# Reading a nanobody interface with a STAS/SEC14 domain protein

The target is a STAS/SEC14 domain-containing protein from Cytophagales.

Target sequence: MNLQAQTLLREAEQLDNRTLDDFIDQVVSLRVRRSYPQQEEALLLKRINKGLPTVQVQRLRALKQKLRQDGLTPAEHDELVRLIEKTENLTVRRLKYLTTLARLRHTTVRDLMQQLGLGTSHERLRANENKQ

Starting nanobody, numbered sequentially along the chain: EVQLLESGGGEVQPGGSLRLSCAASGFIFSLNPMSWYRQAPGKQREWVSVIFASGNTFYAESVKGRFTISRDNAKNTLYLQMSSLRAEDTAVYYCAKRKEGNWNPYDLELTYWGQGTLVTVKP

The predicted pose of the binder on its target:
């Protein structure tokens, strides 16, 4: 390991764990971008398409419905808050990944989402028509 | 029934500041992410910012560092503090709540909108 790399490692040893994890992620992204730029887009697409497990989506919907009808126990309210936080964190990560991919493709996030067919009203409208 | 009522728009000189407000009702405000959008004349509506129930915020690159989204859950009110305003910020600004299950900020049919408030930055 050369002197430059040893210096970076010594500086990284002083970071707290969360900052160190962020640094590691950025270094991994840099390495992938350098050698495998098409792999970076594939990784972003996987991350954009990853949703919450179906069980968690169903539980969130059930808790919201129960809140409207009967109210929640304190434990159920805490569970609802945790599930909402999970959906918010996923949305933030998806927007971040979409922004990165749009920059790589020299386009806008709006045009990118149209290109990818993500979450469009056209999909839901066609699905409803077929079920009639 | 979801209702969103924007206010605070007006005319301002370049470099000026404005604060937009949005009164919300018909849903549990504190548990829902809330967003601002804008539409300039002859252009498509574009996303500006979002604030989540956790308080986390995210901004379009064109407004980052100049605009601040905030919320007051006790008053069911969403805010957008705009500073360092430029001519390209001239638009109708919309308060928005995405329908349940819609994570896509550009799915306009799955979104509840306010009537909008006009912001004009003089050239």
């Amino acid at each position: 390991m050369n002197l430059q790399a040893q210096t970076l490692l010594r500086e990284a040893e002083q970071l707290d764990n969360r900052t160190l994890d962020d640094f590691i992620d950025q270094v991994v992204s840099l390495r992938v971008r350098r050698s495998y730029p098409q792999q970076e887009e594939a990784l972003l697409l996987k991350r954009i398409n990853k949703g919450l497990p179906t069980v968690q989506v169903q539980r969130l919907r059930a808790l919201k419905q129960k809140l409207r009808q009967d109210g929640l126990t304190p434990a159920e309210h805490d569970e609802l808050v945790r599930l909402i936080e999970k959906t918010e964190n996923l949305t933030v990560r998806r927007l971040k990944y979409l922004t990165t991919l749009a920059r790589l493709r020299h386009t806008t996030v709006r045009d990118l989402m149209q290109q990818l067919g993500l979450g469009t009203s056209h999909e839901r409208l066609r699905a409803n028509e077929n079920k009639q | 029934e979801v209702q969103l009522l924007e206010s605070g728009g007006g005319e301002v000189q370049p470099g000026g500041s404005l604060r937009l407000s949005c009164a919300a009702s018909g849903f549990i405000f504190s548990l829902n992410p809330m967003s601002w959008y804008r539409q300039a004349p002859g252009k498509q509506r574009e996303w500006v910012s979002v604030i989540f129930a956790s308080g986390n915020t995210f901004y379009a690159e064109s407004v980052k560092g100049r605009f601040t989204i905030s919320r007051d859950n006790a008053k069911n009110t969403l805010y957008l503090q705009m500073s360092s305003l430029r001519a390209e910020d001239t638009a109708v600004y919309y308060c928005a709540k995405r329908k349940e299950g819609n994570w896509n900020p550009y799915d306009l049919e799955l979104t509840y909108w306010g009537q909008g408030t006009l912001v004009t930055v003089k050239p």

All structures and effects here come from a prediction model, not from measurement, and real binding may differ.

## The binder's aromatic positions in CDR2 and CDR3

The first mutant puts histidine in place of Phe52 in CDR2 and methionine in place of Tyr106 in CDR3, and predicted binding is greatly reduced. In the parent sequence, Phe52 rests on target Glu88, Thr91 and Val92, while Tyr106 covers target Val109, Arg110 and Met113. The mutant cannot be placed reliably, perhaps because two packing sites are disturbed at once.

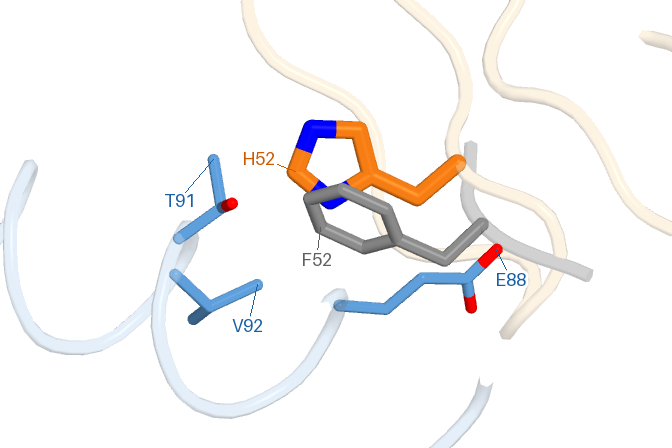
Histidine (orange) in place of Phe52 (gray), with target Glu88, Thr91 and Val92 in blue. Throughout, dashed lines are the polar contacts of just the one model drawn; the description keeps to bonds found in a majority of the models.

With arginine in place of Phe52 and glutamine in place of Tyr106, the modelled interaction gets weaker. The binding geometry is again uncertain, but flexible polar side chains are plausibly poor substitutes for rings on these partly nonpolar patches.

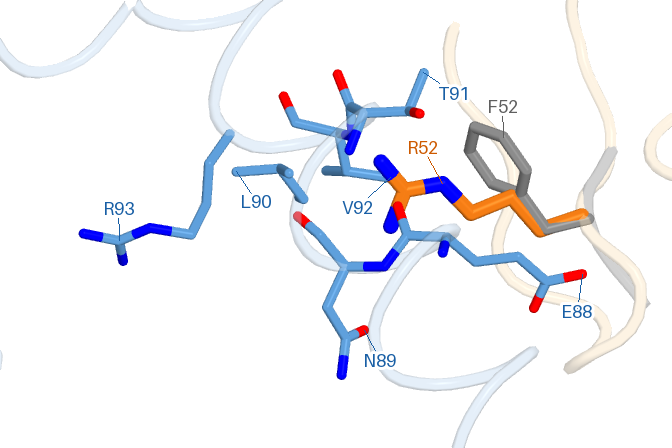
Arginine in place of Phe52, overlaid on the parent's pose near target Glu88, Thr91 and Val92.

Glutamate in place of Tyr106 and phenylalanine in place of Leu110, both in CDR3, leave predicted binding essentially unchanged. Glu106 gives up target Val109 and Met113 but forms a salt bridge with Arg110. Phe110 reaches target Ala127, and binder Arg98 gains a salt bridge while binder Glu61 loses one. Gains and losses may cancel, and the parent sequence stays.

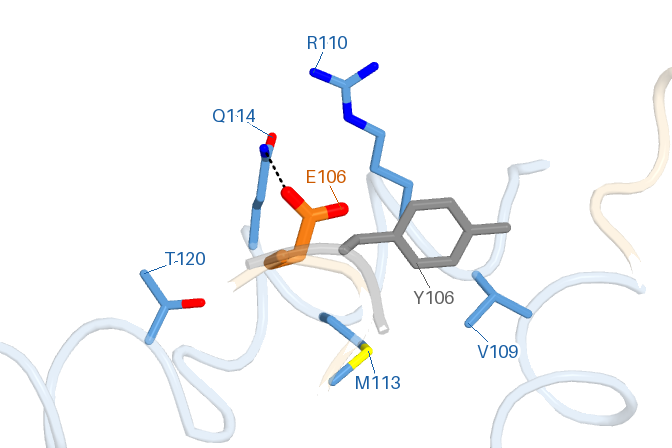
Glutamate in place of Tyr106, beside target Val109, Arg110 and Met113.

Tyrosine in place of Phe52, together with glycine in place of Leu110, gives a better predicted binder. Tyr52 covers the same three target residues as phenylalanine, and its hydroxyl may suit their partly polar surface. Leu110 only grazes target Ser121 and Arg124, so glycine sacrifices little. Binder Trp103 also gains contact with target Thr91. Neither change is tested alone, and both enter the parent sequence.

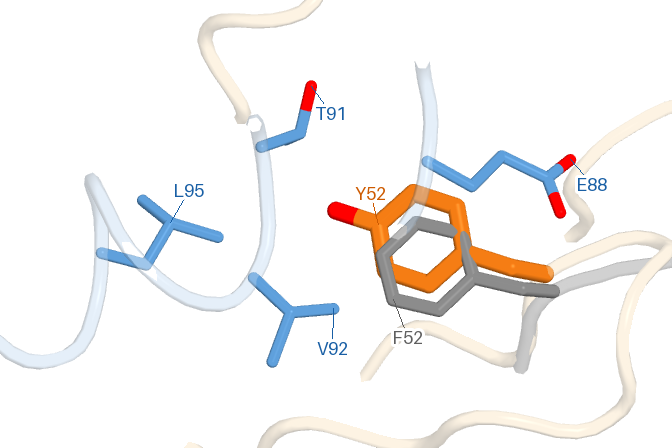
Tyrosine in place of Phe52, against target Glu88, Thr91, Val92 and Leu95.

Phenylalanine in place of Tyr52 with aspartate in place of Tyr106 is computed to be strongly unfavorable. Phe52 keeps the ring's contacts and adds target Leu95, which binder Pro105 loses. Asp106 pairs with target Arg110 but abandons Val109 and Met113. Glutamate makes a similar trade without a net penalty, so aspartate's shorter reach or the different accompanying changes may matter.

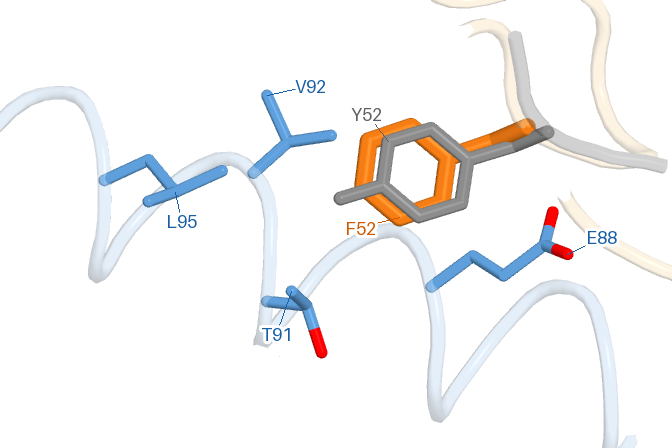
Phenylalanine in place of Tyr52, with target Glu88, Thr91, Val92 and Leu95.

## CDR1 and the edges of the interface

The next mutant has phenylalanine in place of Leu31 in CDR1 and glutamine in place of Glu100 in CDR3. The modelled interaction gets much weaker. Phe31 keeps leucine's contact with target Ile84 and adds Leu67 and Leu80, but neutral Gln100 cannot maintain the salt bridge to target Lys64. Binder Asn56 also loses its hydrogen bond to target Asn89. The polar losses may outweigh the extra packing, or the larger ring may fit poorly.

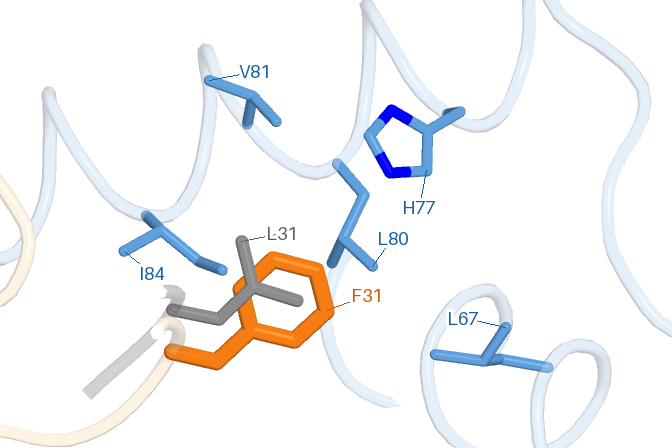
Phenylalanine in place of Leu31, near target Leu67, Leu80 and Ile84.

Serine in place of Asn56 in CDR2, with proline in place of Lys99 and aspartate in place of Tyr106 in CDR3, makes a far poorer predicted binder. No dependable complex emerges. The hydrogen bond to target Asn89 and the tyrosine's packing are both at risk, and although Lys99 has no stable partner, proline there could distort the loop.

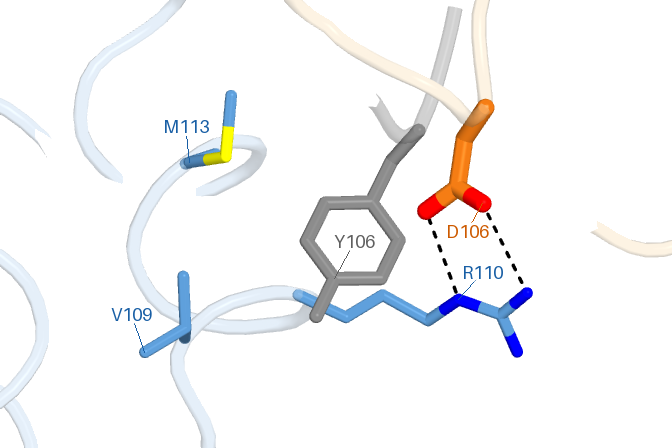
Aspartate in place of Tyr106, with target Val109, Arg110 and Met113.

With threonine in place of Ile28 in CDR1, plus isoleucine in place of Asn56 and arginine in place of Phe58 in CDR2, predicted binding is greatly improved. Thr28 largely lets go of target Leu67. Ile56 exchanges the hydrogen bond to target Asn89 for packing against Val92, a natural match for a branched nonpolar side chain. Arg58 keeps the old ring's contact with target Leu95, though not with Lys96.

Farther away, binder Trp103 gains a hydrogen bond from its backbone to that of target Gly119. This bond or the new packing could explain the gain, but no single change can take the credit. All three join the parent sequence.

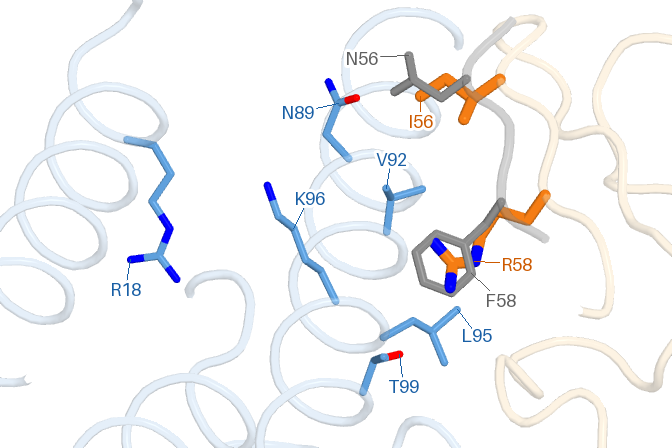
Arginine in place of Phe58 and isoleucine in place of Asn56, near target Asn89, Val92, Leu95 and Lys96.

## The target's Glu88 helix and Gly119 loop

Phenylalanine in place of Tyr52 and asparagine in place of Asp107 in CDR3 sharply reduce predicted binding. The ring at 52 keeps its partners, while residue 107 moves from target Thr120 to Gly119. Binder Trp103 loses both its packing and its backbone bond with that glycine, suggesting that CDR3 sits less well against the target loop.

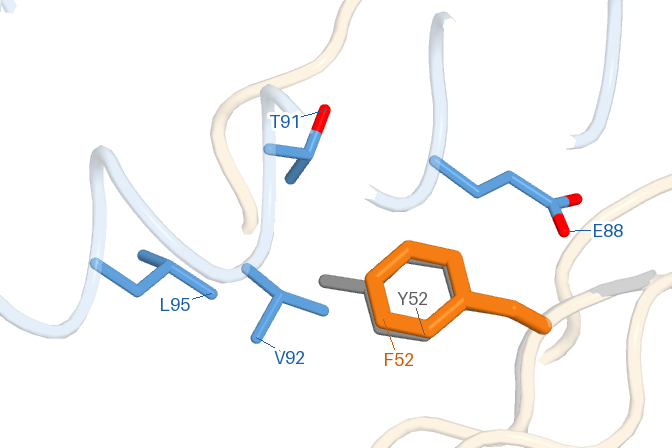
Phenylalanine in place of Tyr52, beside target Glu88, Thr91 and Val92.

A mutant carrying arginine in place of Tyr52 and glutamine in place of Asp107 is a much poorer predicted binder. Its placement is too uncertain to read contacts from. Arginine might seem a good partner for target Glu88, but it lacks the ring that also covers Thr91 and Val92, and the longer Gln107 may fit differently against target Thr120.

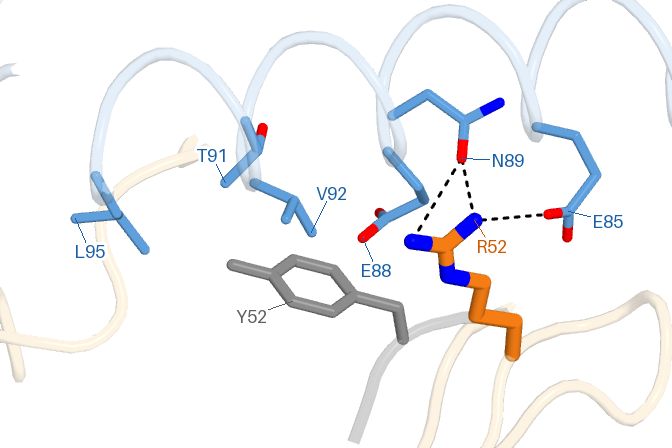
Arginine in place of Tyr52, near target Glu85, Glu88, Thr91 and Val92.

Combining phenylalanine in place of Tyr52 with two CDR3 changes, glutamine in place of Asn102 and phenylalanine in place of Gly110, makes the modelled interaction far weaker. Two positions that scarcely engage the target now find partners: Gln102 hydrogen-bonds to target Arg94, and Phe110 lies against target Arg124. However, the binder shifts, with Trp103 leaving target Gly119 and Arg58 leaving target Leu95. The new contacts seem to come at the expense of more useful ones.

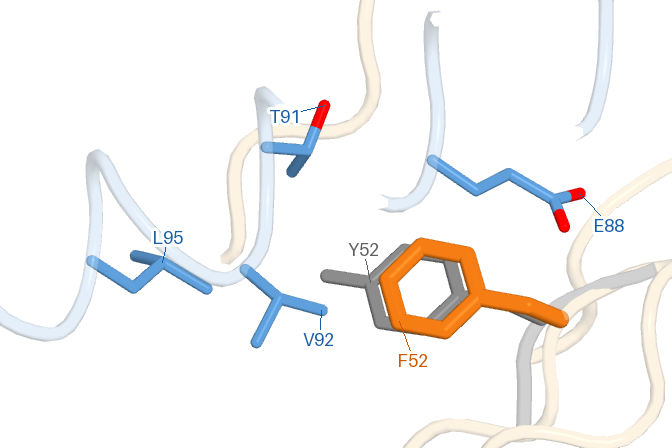
Phenylalanine in place of Tyr52, facing target Glu88, Thr91, Val92 and Leu95.

Phenylalanine in place of Tyr52, glycine in place of Ser54 and arginine in place of Tyr106 are together computed to be highly unfavorable. There is no trustworthy pose, so the explanation rests on chemistry. Glycine removes the CDR2 hydroxyl that bonds to target Glu88, and Arg106 would bring a positive charge close to target Arg110.

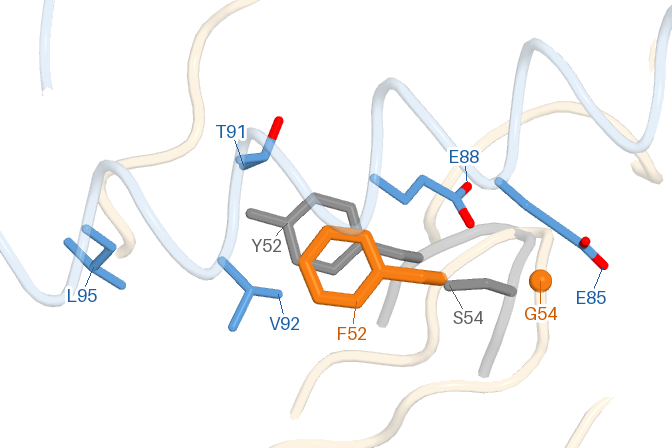
Phenylalanine in place of Tyr52 and glycine in place of Ser54, around target Glu88, Thr91 and Val92.

Within CDR3, glutamine in place of Asn102 and phenylalanine in place of Asn104 greatly reduce predicted binding. Asn104 hydrogen-bonds to the backbone of target Leu118 and Gly119, whereas Phe104 only packs, against target Val109 and Met113. Neighboring Trp103 loses its hold on target Gly119 too. Since residue 102 has little contact before or after, the lost hydrogen bonds are the likelier cause.

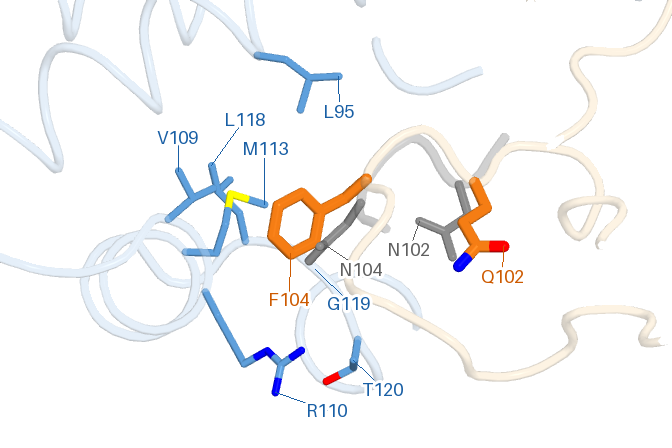
Phenylalanine in place of Asn104 and glutamine in place of Asn102, near target Val109, Met113, Leu118 and Gly119.

With phenylalanine in place of Tyr52, serine in place of Asn102 and proline in place of Leu108, the nanobody is a far poorer predicted binder. Little happens at the changed sites: Phe52 packs as before, Ser102 drops a faint contact with the target loop, and residue 108 has no stable partner either way. The effect may be indirect, perhaps through proline reshaping CDR3, since Trp103 loses its bond to target Gly119 and its contact with Leu95.

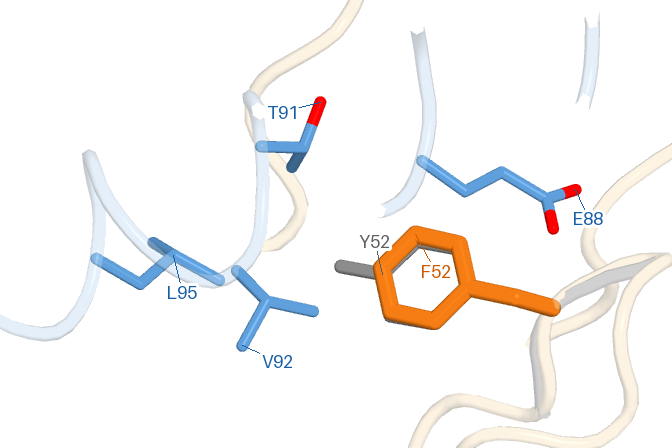
Phenylalanine in place of Tyr52, alongside target Glu88, Thr91, Val92 and Leu95.

## The CDR2 surface and its neighboring loops

Lysine in place of Tyr52 and arginine in place of Ile56 make the modelled interaction much weaker. Both parent residues lean on target Val92, and the mutant has no well-defined position on the target. Two positive charges are probably ill suited to covering that nonpolar side chain.

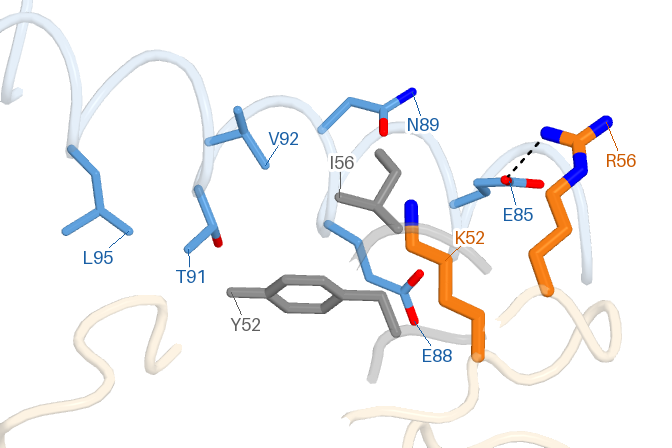
Lysine in place of Tyr52 and arginine in place of Ile56, near target Glu88, Asn89 and Val92.

Another mutant combines aspartate in place of Tyr52, isoleucine in place of Arg58 and lysine in place of Glu100. Predicted binding is sharply reduced. Without a reliable complex, it is unclear whether Ile58 keeps the contact with target Leu95. Repulsion is a plausible problem, since Asp52 would face target Glu88 and Lys100 would face target Lys64.

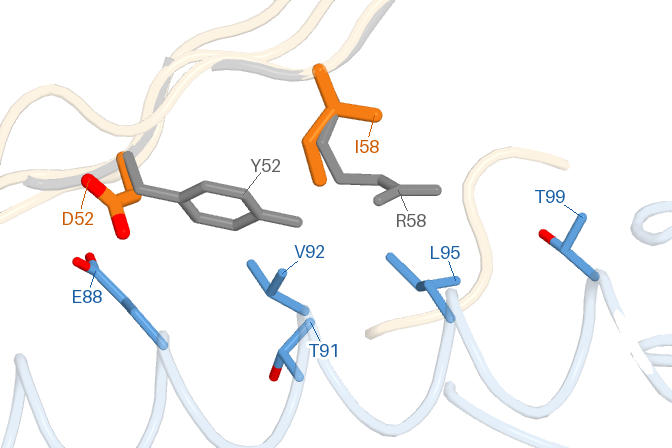
Aspartate in place of Tyr52 and isoleucine in place of Arg58, overlaid on the parent's pose by target Glu88, Val92 and Leu95.

Serine in place of Asn102 with histidine in place of Tyr106 is computed to be unfavorable. The smaller ring still meets target Arg110 but no longer reaches Val109 or Met113. Ser102 has no lasting contact, and binder Trp103 and Asn104 both lose packing against target Gly119, so CDR3 appears to loosen beyond the changed sites.

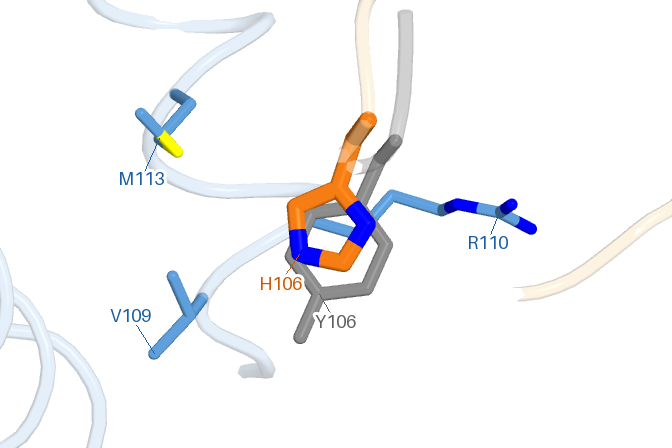
Histidine in place of Tyr106, beside target Val109, Arg110 and Met113.

Lysine in place of Pro33 in CDR1, with arginine in place of Tyr52 and lysine in place of Ala53, gives a much poorer predicted binder. All three parent residues adjoin target Glu88: Pro33 brushes it, Tyr52 packs against it and the Ala53 backbone hydrogen-bonds to it. The mutant's geometry is uncertain, but three long side chains may crowd this site despite their complementary charge.

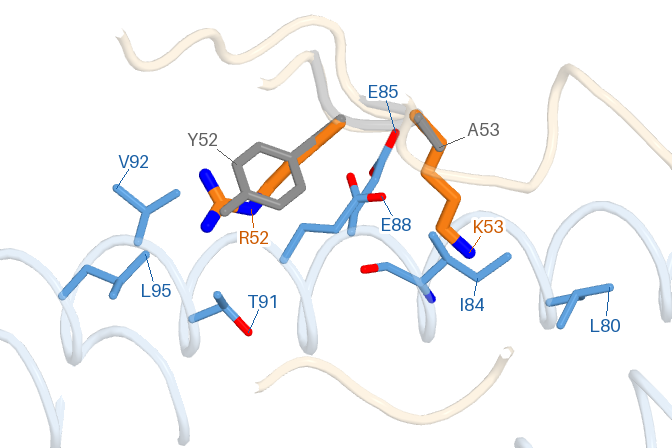
Arginine in place of Tyr52 and lysine in place of Ala53, overlaid on the parent's pose near target Ile84, Glu85 and Glu88.

## What this target wants from a binder

The best design is the eighth mutant, a far better predicted binder than the start. It carries threonine in place of Ile28, tyrosine in place of Phe52, isoleucine in place of Asn56, arginine in place of Phe58 and glycine in place of Leu110, and its interface is modelled with confidence.

Final sequence: EVQLLESGGGEVQPGGSLRLSCAASGFTFSLNPMSWYRQAPGKQREWVSVIYASGITRYAESVKGRFTISRDNAKNTLYLQMSSLRAEDTAVYYCAKRKEGNWNPYDLEGTYWGQGTLVTVKP

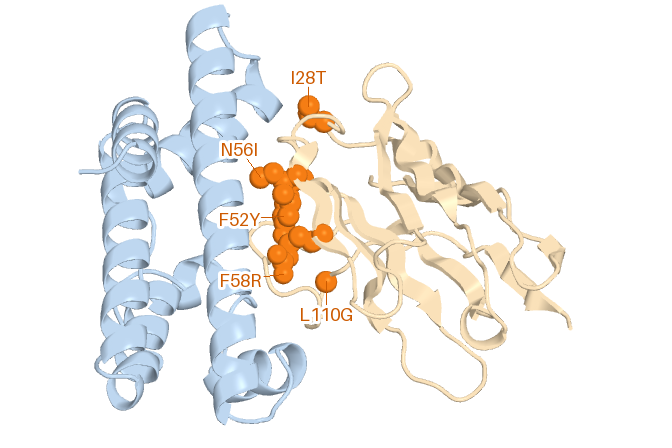
The final complex, with the target pale blue, the binder pale orange and side chains that differ from the start as orange spheres.

In CDR2, the predictions favor an aromatic ring at 52 over target Glu88, Thr91 and Val92. Tyrosine looks preferable to phenylalanine, although that swap never occurs alone. Around it, the favored arrangement has small Ala53 and Ser54 hydrogen-bonding to target Glu88, nonpolar Ile56 on target Val92 and the long Arg58 side chain on target Leu95.

In CDR3, Trp103, which is never varied, spans a largely hydrophobic surface including target Leu95, Leu98, Met113 and Leu118. The predictions favor keeping its backbone bond to target Gly119, along with the hydrogen bonds from Asn104 to the same loop. Tyrosine suits position 106, covering target Val109, Arg110 and Met113; of the mutants that replace it, only the one with glutamate breaks even. At the edges, the best design keeps binder Leu31 on target Ile84, acidic Glu100 opposite target Lys64 and Asp107 against target Thr120.

Because the changes come in groups, the warnings are inferences. The predictions argue against charged residues at 52, like charges facing target Lys64 or Arg110, new prolines in CDR3, and bulky additions that gain contacts while pulling CDR3 off the target's Gly119 loop.